# A nanobody interface on MutT

A tryptophan on a β-strand marks this site on the DNA mismatch repair protein MutT from the Terrabacteria group, beside a stretch of loops and helices rich in acidic residues. The binder is a nanobody (VHH). All structures and binding outcomes here are predictions, with no experiment behind them.

Target sequence: MTARPGLRRTSRILLLDPDGRVFLMDTNAPSSDGFHRWITPGGGVDPGESHRDAAIRELREETGIVIDDPGASVWAWDFDVTWDQADHDRGHAEFYVVRTAGFTLSDAEWTDDERVDILDARWWTADELEATDEPFEPAELPELVRHAGEGRLTPEG

Starting binder: EVQLVESGGGVVQPGGSLRLSCAASGFTISNYLLYWYRQAAGIERELIASISASGGTGYVDSVKGRFTISRDNSENTMYLQMNSLRAEDTGLYYCAAAEDRLVSGVRPRTTKYWGQGTLVTVSS

Predicted complex (target, then binder):
Amino acid sequence: MTARPGLRRTSRILLLDPDGRVFLMDTNAPSSDGFHRWITPGGGVDPGESHRDAAIRELREETGIVIDDPGASVWAWDFDVTWDQADHDRGHAEFYVVRTAGFTLSDAEWTDDERVDILDARWWTADELEATDEPFEPAELPELVRHAGEGRLTPEG
Amino acid sequence: EVQLVESGGGVVQPGGSLRLSCAASGFTISNYLLYWYRQAAGIERELIASISASGGTGYVDSVKGRFTISRDNSENTMYLQMNSLRAEDTGLYYCAAAEDRLVSGVRPRTTKYWGQGTLVTVSS
Repeated sequence: MTARPGLRRTSRILLLDPDGRVFLMDTNAPSSDGFHRWITPGGGVDPGESHRDAAIRELREETGIVIDDPGASVWAWDFDVTWDQADHDRGHAEFYVVRTAGFTLSDAEWTDDERVDILDARWWTADELEATDEPFEPAELPELVRHAGEGRLTPEG
Repeated sequence: EVQLVESGGGVVQPGGSLRLSCAASGFTISNYLLYWYRQAAGIERELIASISASGGTGYVDSVKGRFTISRDNSENTMYLQMNSLRAEDTGLYYCAAAEDRLVSGVRPRTTKYWGQGTLVTVSS
């Protein structure tokens, strides 16, 4: 059994606090094989939606944070989808940096799937990510967090 | 002894191309996350591209579409193809490697291996 041909586009948010920690959510989606991992807020780009608008929408839906403009994407990630029964065989993710002074997590706009799939949420330092046994995605996340927290991962122009 | 050795740097005119290589010795890159960084004069080192053990690739916006990262596990080497070079691409290019935690099944050390860098100069 193989994934169906196709590309899924997602937008992801490196949501940073003033100390350079990143907000991650522990989720078991989309897996049916029982594993979990820590990932950034984000999700699929809807038909007719830009990556930028998807980032704004997903951040609001998953955290309650409302922003007007996350700026330009700072990192793009292309990968093959390897899990069985996926409705696509390739992924493309665009990453945005959003800085916040702090927030209270709101689940008011979580979808029914998110209420089941999101297992936990917390702030992580890049050093904690390098030290943890917990799975996270993407594998580059400690590097992305460190550089974004230090202001070195910024859009050109 | 573990080493990463970059090569392929040089002087090139704007619009030109270079191909950098990063040859690993003392370990096998198959289960490693591999990176390219660059450092321009007076600027801190910046991450520009990565390739995972499974072949996923990432790029900063400033190089997307112009640079291509690749790996050849049989040659134990990573590459960076740099096209449409600009003056602002001038700098010292480093490769780095860290064990890919999700592929190896072994808790990686916190230490990342680094190369010594290869100089790329884009000037007329």

Numbering runs sequentially along each chain, without an antibody scheme. Target Trp75 lies against binder Leu47, Ser50 and Val60, while binder Tyr35, Tyr37 and Lys112 meet target Glu143. Every change is in the binder, and each mutant is built on and compared with the baseline, the best design so far.

## CDR3, CDR1 and the acidic patch

Pro108Gly replaces a CDR3 proline that has no lasting target contact. The change likely favors complex formation and enters the baseline. The Gly108 backbone hydrogen-bonds to target Asp133, binder Arg107 settles against that aspartate, and binder Arg109 forms a salt bridge with target Glu130. Removing the proline ring probably frees the loop to reach them.

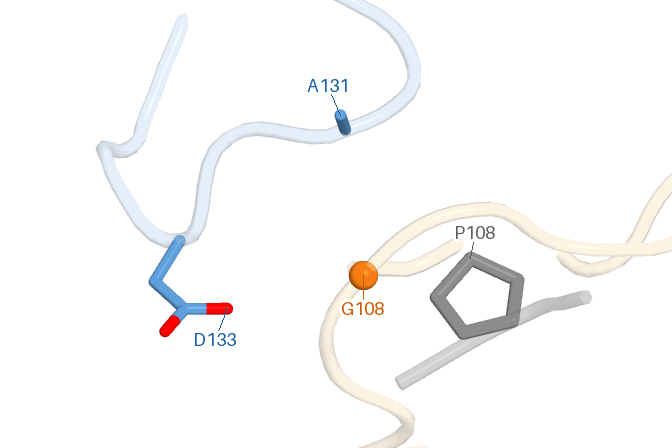
Pro108Gly near target Ala131 and Asp133, with the old binder overlaid on the new pose, the old residue gray, the new orange and the target blue. Here and below, any dashes link polar atoms that lie close in one sampled model; the discussion ignores those that don't recur across predictions.

Leu33Arg and Arg109Tyr replace a CDR1 leucine resting on target Ala139 and Glu140, and the arginine paired with target Glu130. This mutant is predicted to bind less tightly than the baseline and is set aside. Arg33 gains a salt bridge to target Glu140, but Tyr109 only grazes its partner, and binder Tyr35 loses its packing against target Glu143. The new charge pair apparently cannot repay the losses.

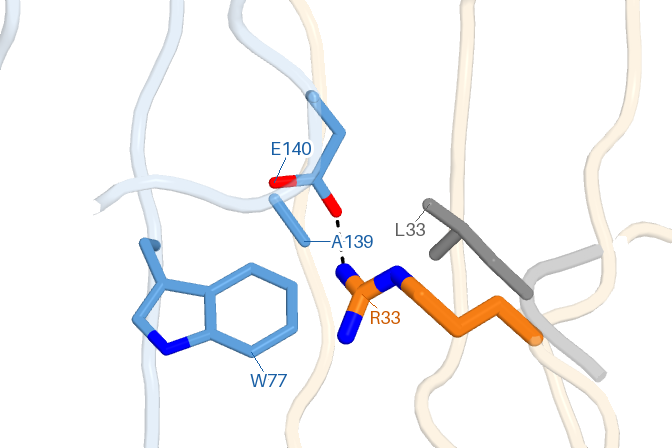
Leu33Arg beside target Trp77, Ala139 and Glu140.

## CDR2 at the strand, and the neighboring loops

Gly58Ile adds a branched side chain where CDR2 skims target Trp75, Ala76 and Trp77. The computed result is a large loss, with no reliable placement of the binder. The flanking binder residues, Thr57 and Tyr59, pair their backbones with the target strand, which probably leaves little room between them.

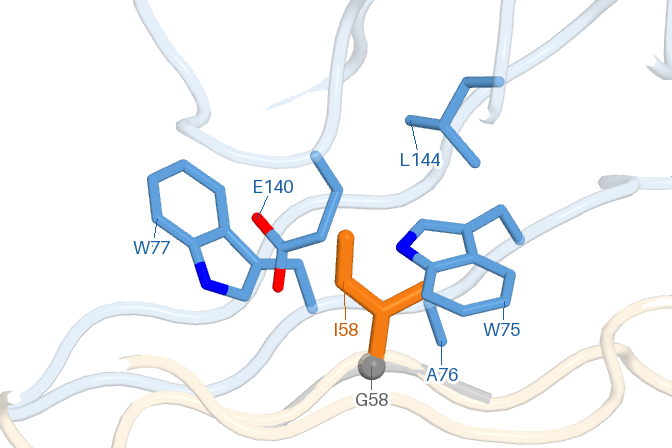
Gly58Ile overlaid on the baseline pose, near target Trp75, Ala76 and Trp77.

Leu33Val shortens the leucine on target Ala139 and Glu140, while Gly58Met puts a flexible chain beside the strand. Should both be adopted, the target is expected to be held far more weakly. No dependable complex emerges. Crowding at position 58 would fit, though this pair alone cannot separate the causes.

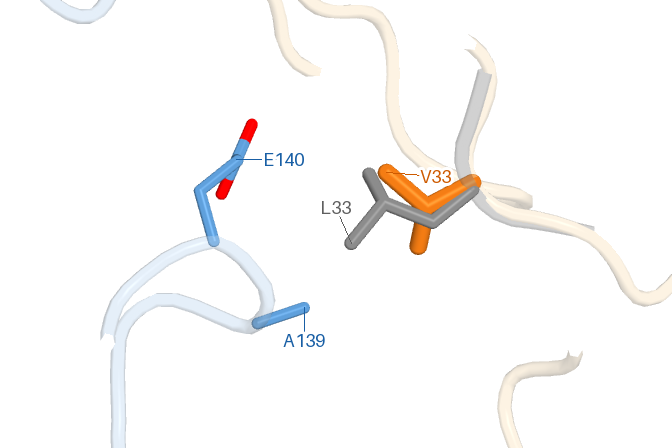
Leu33Val overlaid on the baseline pose, near target Ala139 and Glu140.

Thr57Pro and Gly108Leu alter residues whose backbones hydrogen-bond to target Asp78 and Asp133, respectively. The predicted effect on binding is strongly unfavorable, and the pose is uncertain. Proline lacks the amide hydrogen used in strand pairing, and leucine may restrict the CDR3 turn, so either could be responsible.

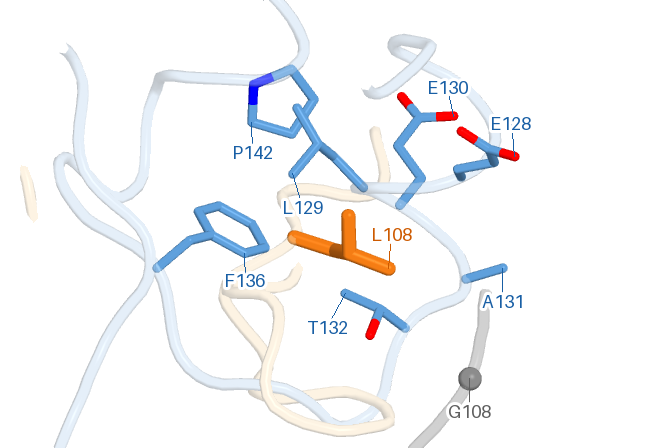
Gly108Leu overlaid on the baseline pose, near target Glu130, Ala131 and Thr132.

Gly56Pro and Arg107Tyr replace a glycine brushing target Trp77, Asp78 and Phe79, and the arginine against target Asp133. The modelled interaction loses much of the baseline's strength. Without a trustworthy pose, a strained CDR2 backbone and the loss of a positive charge remain only possibilities.

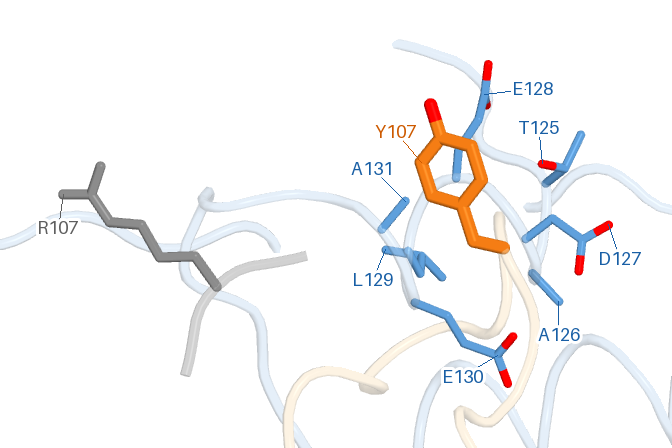
Arg107Tyr overlaid on the baseline pose, near target Asp127, Glu128 and Glu130.

Ser50Tyr enlarges a serine that touches target Trp75 and hydrogen-bonds to target Glu140, while Gly108Asp replaces the glycine bonded to target Asp133. Together they likely disfavor complex formation severely. The binder finds no convincing position. Tyrosine may overfill its space, and aspartate may be repelled by the acidic loop.

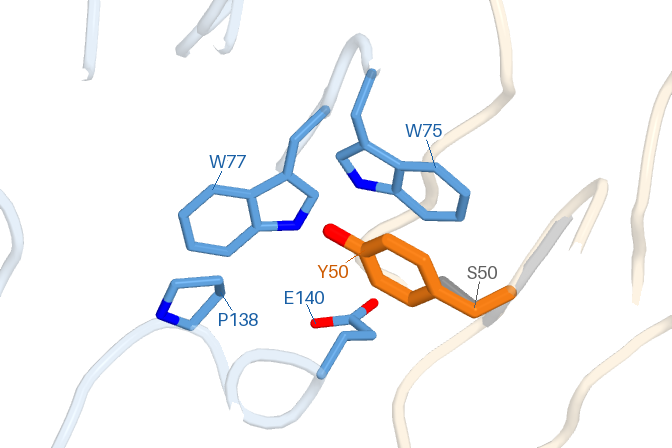
Ser50Tyr overlaid on the baseline pose, near target Trp75, Trp77 and Glu140.

Gly56Phe adds a ring where glycine brushes the strand, and Tyr59Leu changes the backbone partner of target Ala76. This mutant is predicted to bind far less tightly, with no clear pose. Leucine can still make backbone bonds, so the cause may be bulk at 56 or the missing ring at 59.

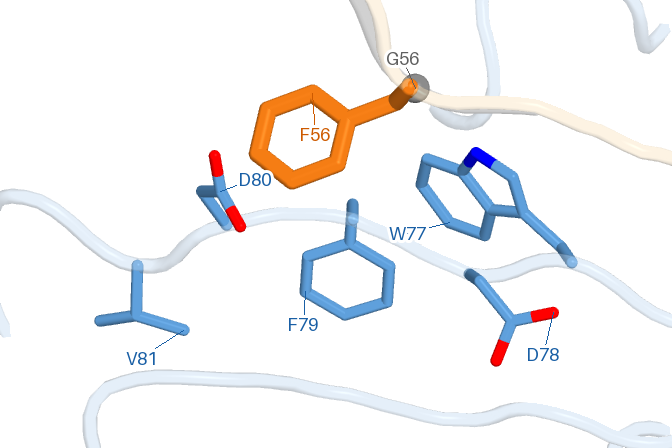
Gly56Phe overlaid on the baseline pose, near target Trp77, Asp78 and Phe79.

Thr57Leu and Leu102Val change the backbone partner of target Asp78 and a CDR3 leucine grazing target Phe136. The computed binding call is essentially no change, so the baseline stays. Leu57 keeps the backbone bond, suggesting that threonine is not required for it, and Val102 makes no lasting contact. Binder Lys64 shifts its salt bridge from target Asp78 to target Glu94.

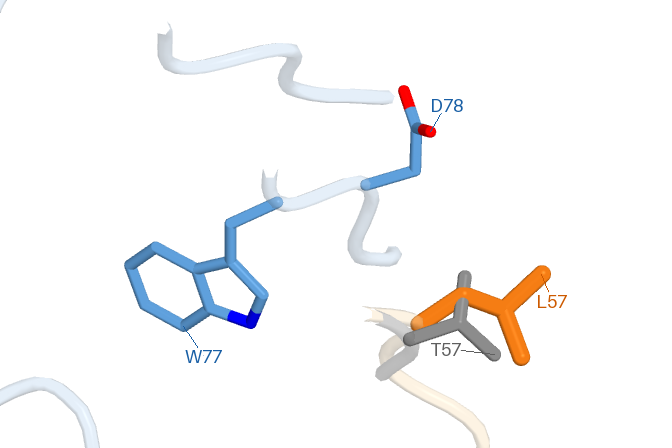
Thr57Leu beside target Trp77 and Asp78.

Gly58Trp and Arg101His replace the glycine facing the strand and an arginine hydrogen-bonded to the backbone of target Thr132. With both, the target is expected to be held much more weakly, and no credible pose results. Bulk at 58 is again a suspect, although histidine's shorter reach may contribute.

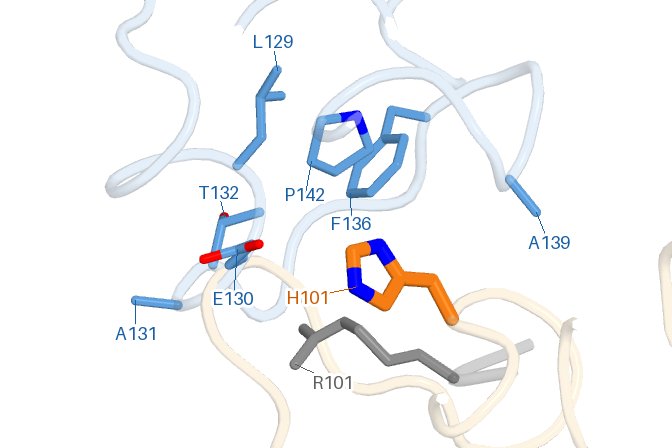
Arg101His overlaid on the baseline pose, near target Glu130, Thr132 and Phe136.

## The loops facing target Glu130 to Glu143

Ala98Arg and Arg109Pro replace a CDR3 alanine with no lasting contact and the arginine paired with target Glu130. The predicted effect on binding is favorable, and both join the baseline. Arg98 forms salt bridges with target Glu130 and Glu143, while Pro109 rests on target Ala131. Binder Tyr35 now hydrogen-bonds to target Glu143, and binder Tyr37 switches from that glutamate to target His147. The positive charge may be better placed at 98, and proline may steady the loop, but neither effect is isolated.

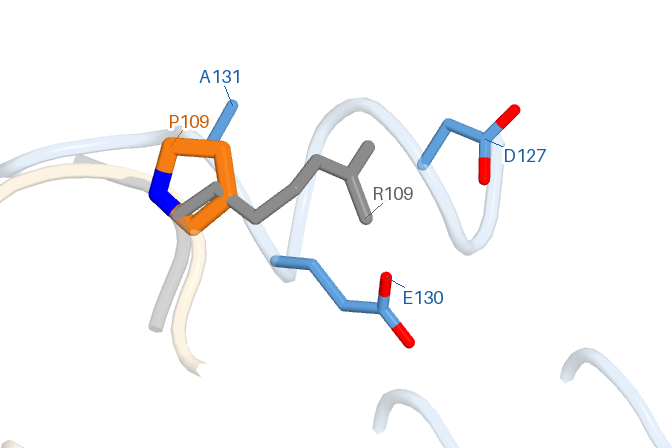
Arg109Pro beside target Asp127, Glu130 and Ala131.

Leu33Pro and Leu102Val alter the leucine on target Ala139 and Glu140 and the one grazing target Phe136. The modelled interaction weakens sharply and has no reliable geometry. Since Leu102Val appears in an earlier neutral mutant, backbone disruption by Pro33 is the likelier cause.

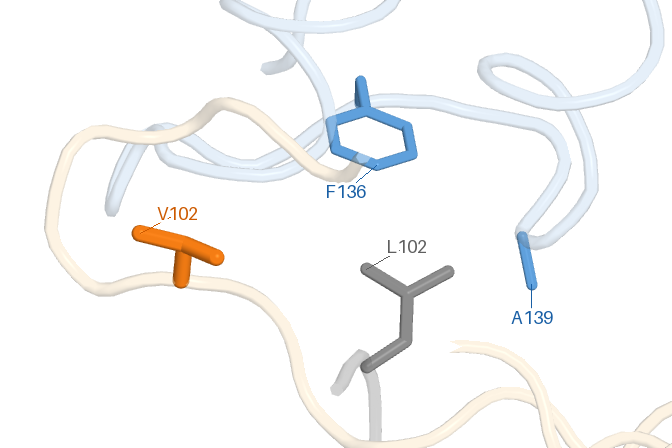
Leu102Val overlaid on the baseline pose, near target Phe136 and Ala139.

Asp100Tyr replaces a CDR3 aspartate in faint contact with target Ala139. It likely disfavors complex formation strongly, leaving the binder's placement unresolved. The contacts do not explain this, though the aspartate may support the loop's shape.

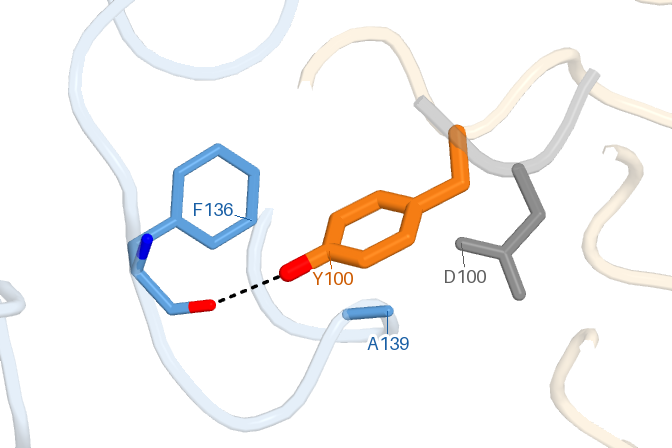
Asp100Tyr near target Phe136 and Ala139.

Leu33Val and Arg107Thr shorten the leucine on target Ala139 and Glu140 and the arginine against target Asp133. This mutant is predicted to bind more tightly and becomes the baseline. Val33 keeps only the alanine contact, Thr107 stays against the aspartate, and binder Leu102 now meets target Pro135. Smaller side chains may let the loops seat better, though the credit cannot be divided. The result also points to methionine as the problem in the earlier Leu33Val and Gly58Met pair.

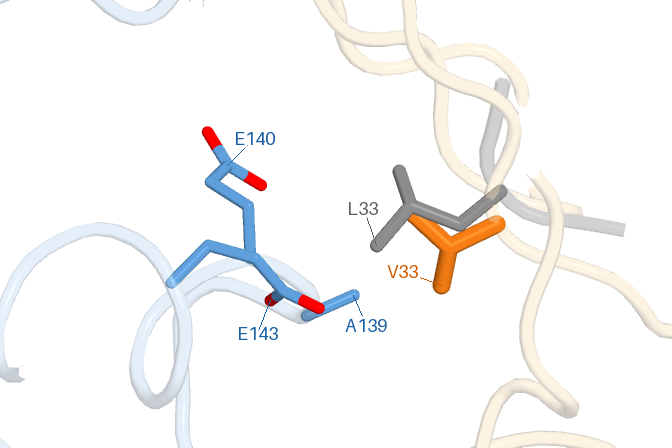
Leu33Val beside target Ala139, Glu140 and Glu143.

## The strand and the adjacent helix

Thr57His and Gly58Phe change the backbone partner of target Asp78 and the glycine skimming target Trp75, Ala76, Trp77 and Glu140. The computed call is a large loss, without a dependable pose. Every mutant with a larger residue at 58 fares this way, which supports crowding as the cause.

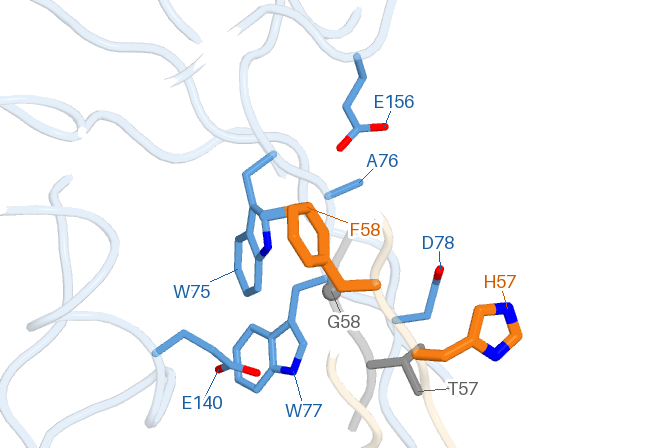
Gly58Phe and Thr57His near target Trp75, Trp77, Asp78 and Glu140.

Tyr35Trp replaces the tyrosine that lies against and hydrogen-bonds to target Glu143, and Thr57Ile again varies the partner of target Asp78. Should both be adopted, the target is expected to be held far more weakly. Ile57 keeps the backbone bond, while Trp35 contacts target Glu140 and Glu143 without the hydrogen bond. Binder Tyr37 loses its bond to target His147, and binder Arg101 its salt bridge to target Asp133. The larger ring plausibly upsets this polar network, though isoleucine may share the blame.

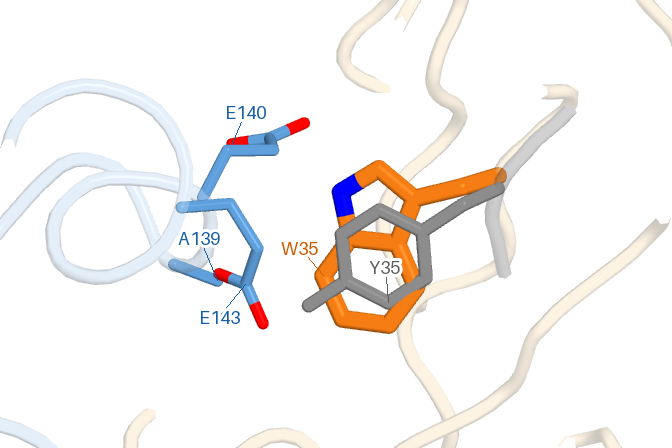
Tyr35Trp beside target Ala139, Glu140 and Glu143.

## The whole interface

The best design carries Leu33Val, Ala98Arg, Arg107Thr, Pro108Gly and Arg109Pro. Its interface is confidently predicted, and it ranks far above the start.

Final binder: EVQLVESGGGVVQPGGSLRLSCAASGFTISNYVLYWYRQAAGIERELIASISASGGTGYVDSVKGRFTISRDNSENTMYLQMNSLRAEDTGLYYCAAREDRLVSGVTGPTTKYWGQGTLVTVSS

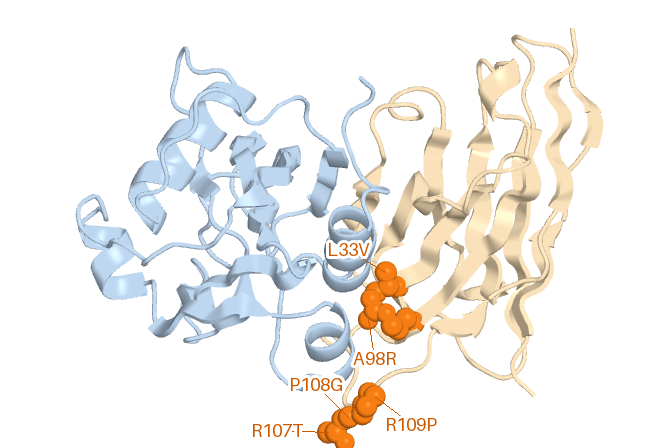
The final complex, with the target pale blue, the binder pale orange and side chains that differ from the start as orange spheres.

The predictions favor close backbone pairing of binder positions 57 and 59 with target Asp78 and Ala76, glycines at 56 and 58, and a small polar residue at 50. Binder Leu47 and Val60 supply hydrophobic cover for target Trp75, while binder Glu44 and Lys64 pair with target Arg152 and Glu94.

On the acidic face, they favor well-placed positive charges: binder Arg98 and Lys112 at target Glu143, and binder Arg101 at target Asp133. Binder Tyr35 and Tyr37 add hydrogen bonds to the helix, with compact Val33 nearby and Thr107, Gly108 and Pro109 following target Ala131 and Asp133.

The clearest things to avoid in the binder are bulk at 58 and tyrosine in place of Asp100. Paired changes also argue, less directly, against proline at 33, 56 or 57, aromatic rings at 50 or 56, tryptophan at 35, and leucine or aspartate at 108.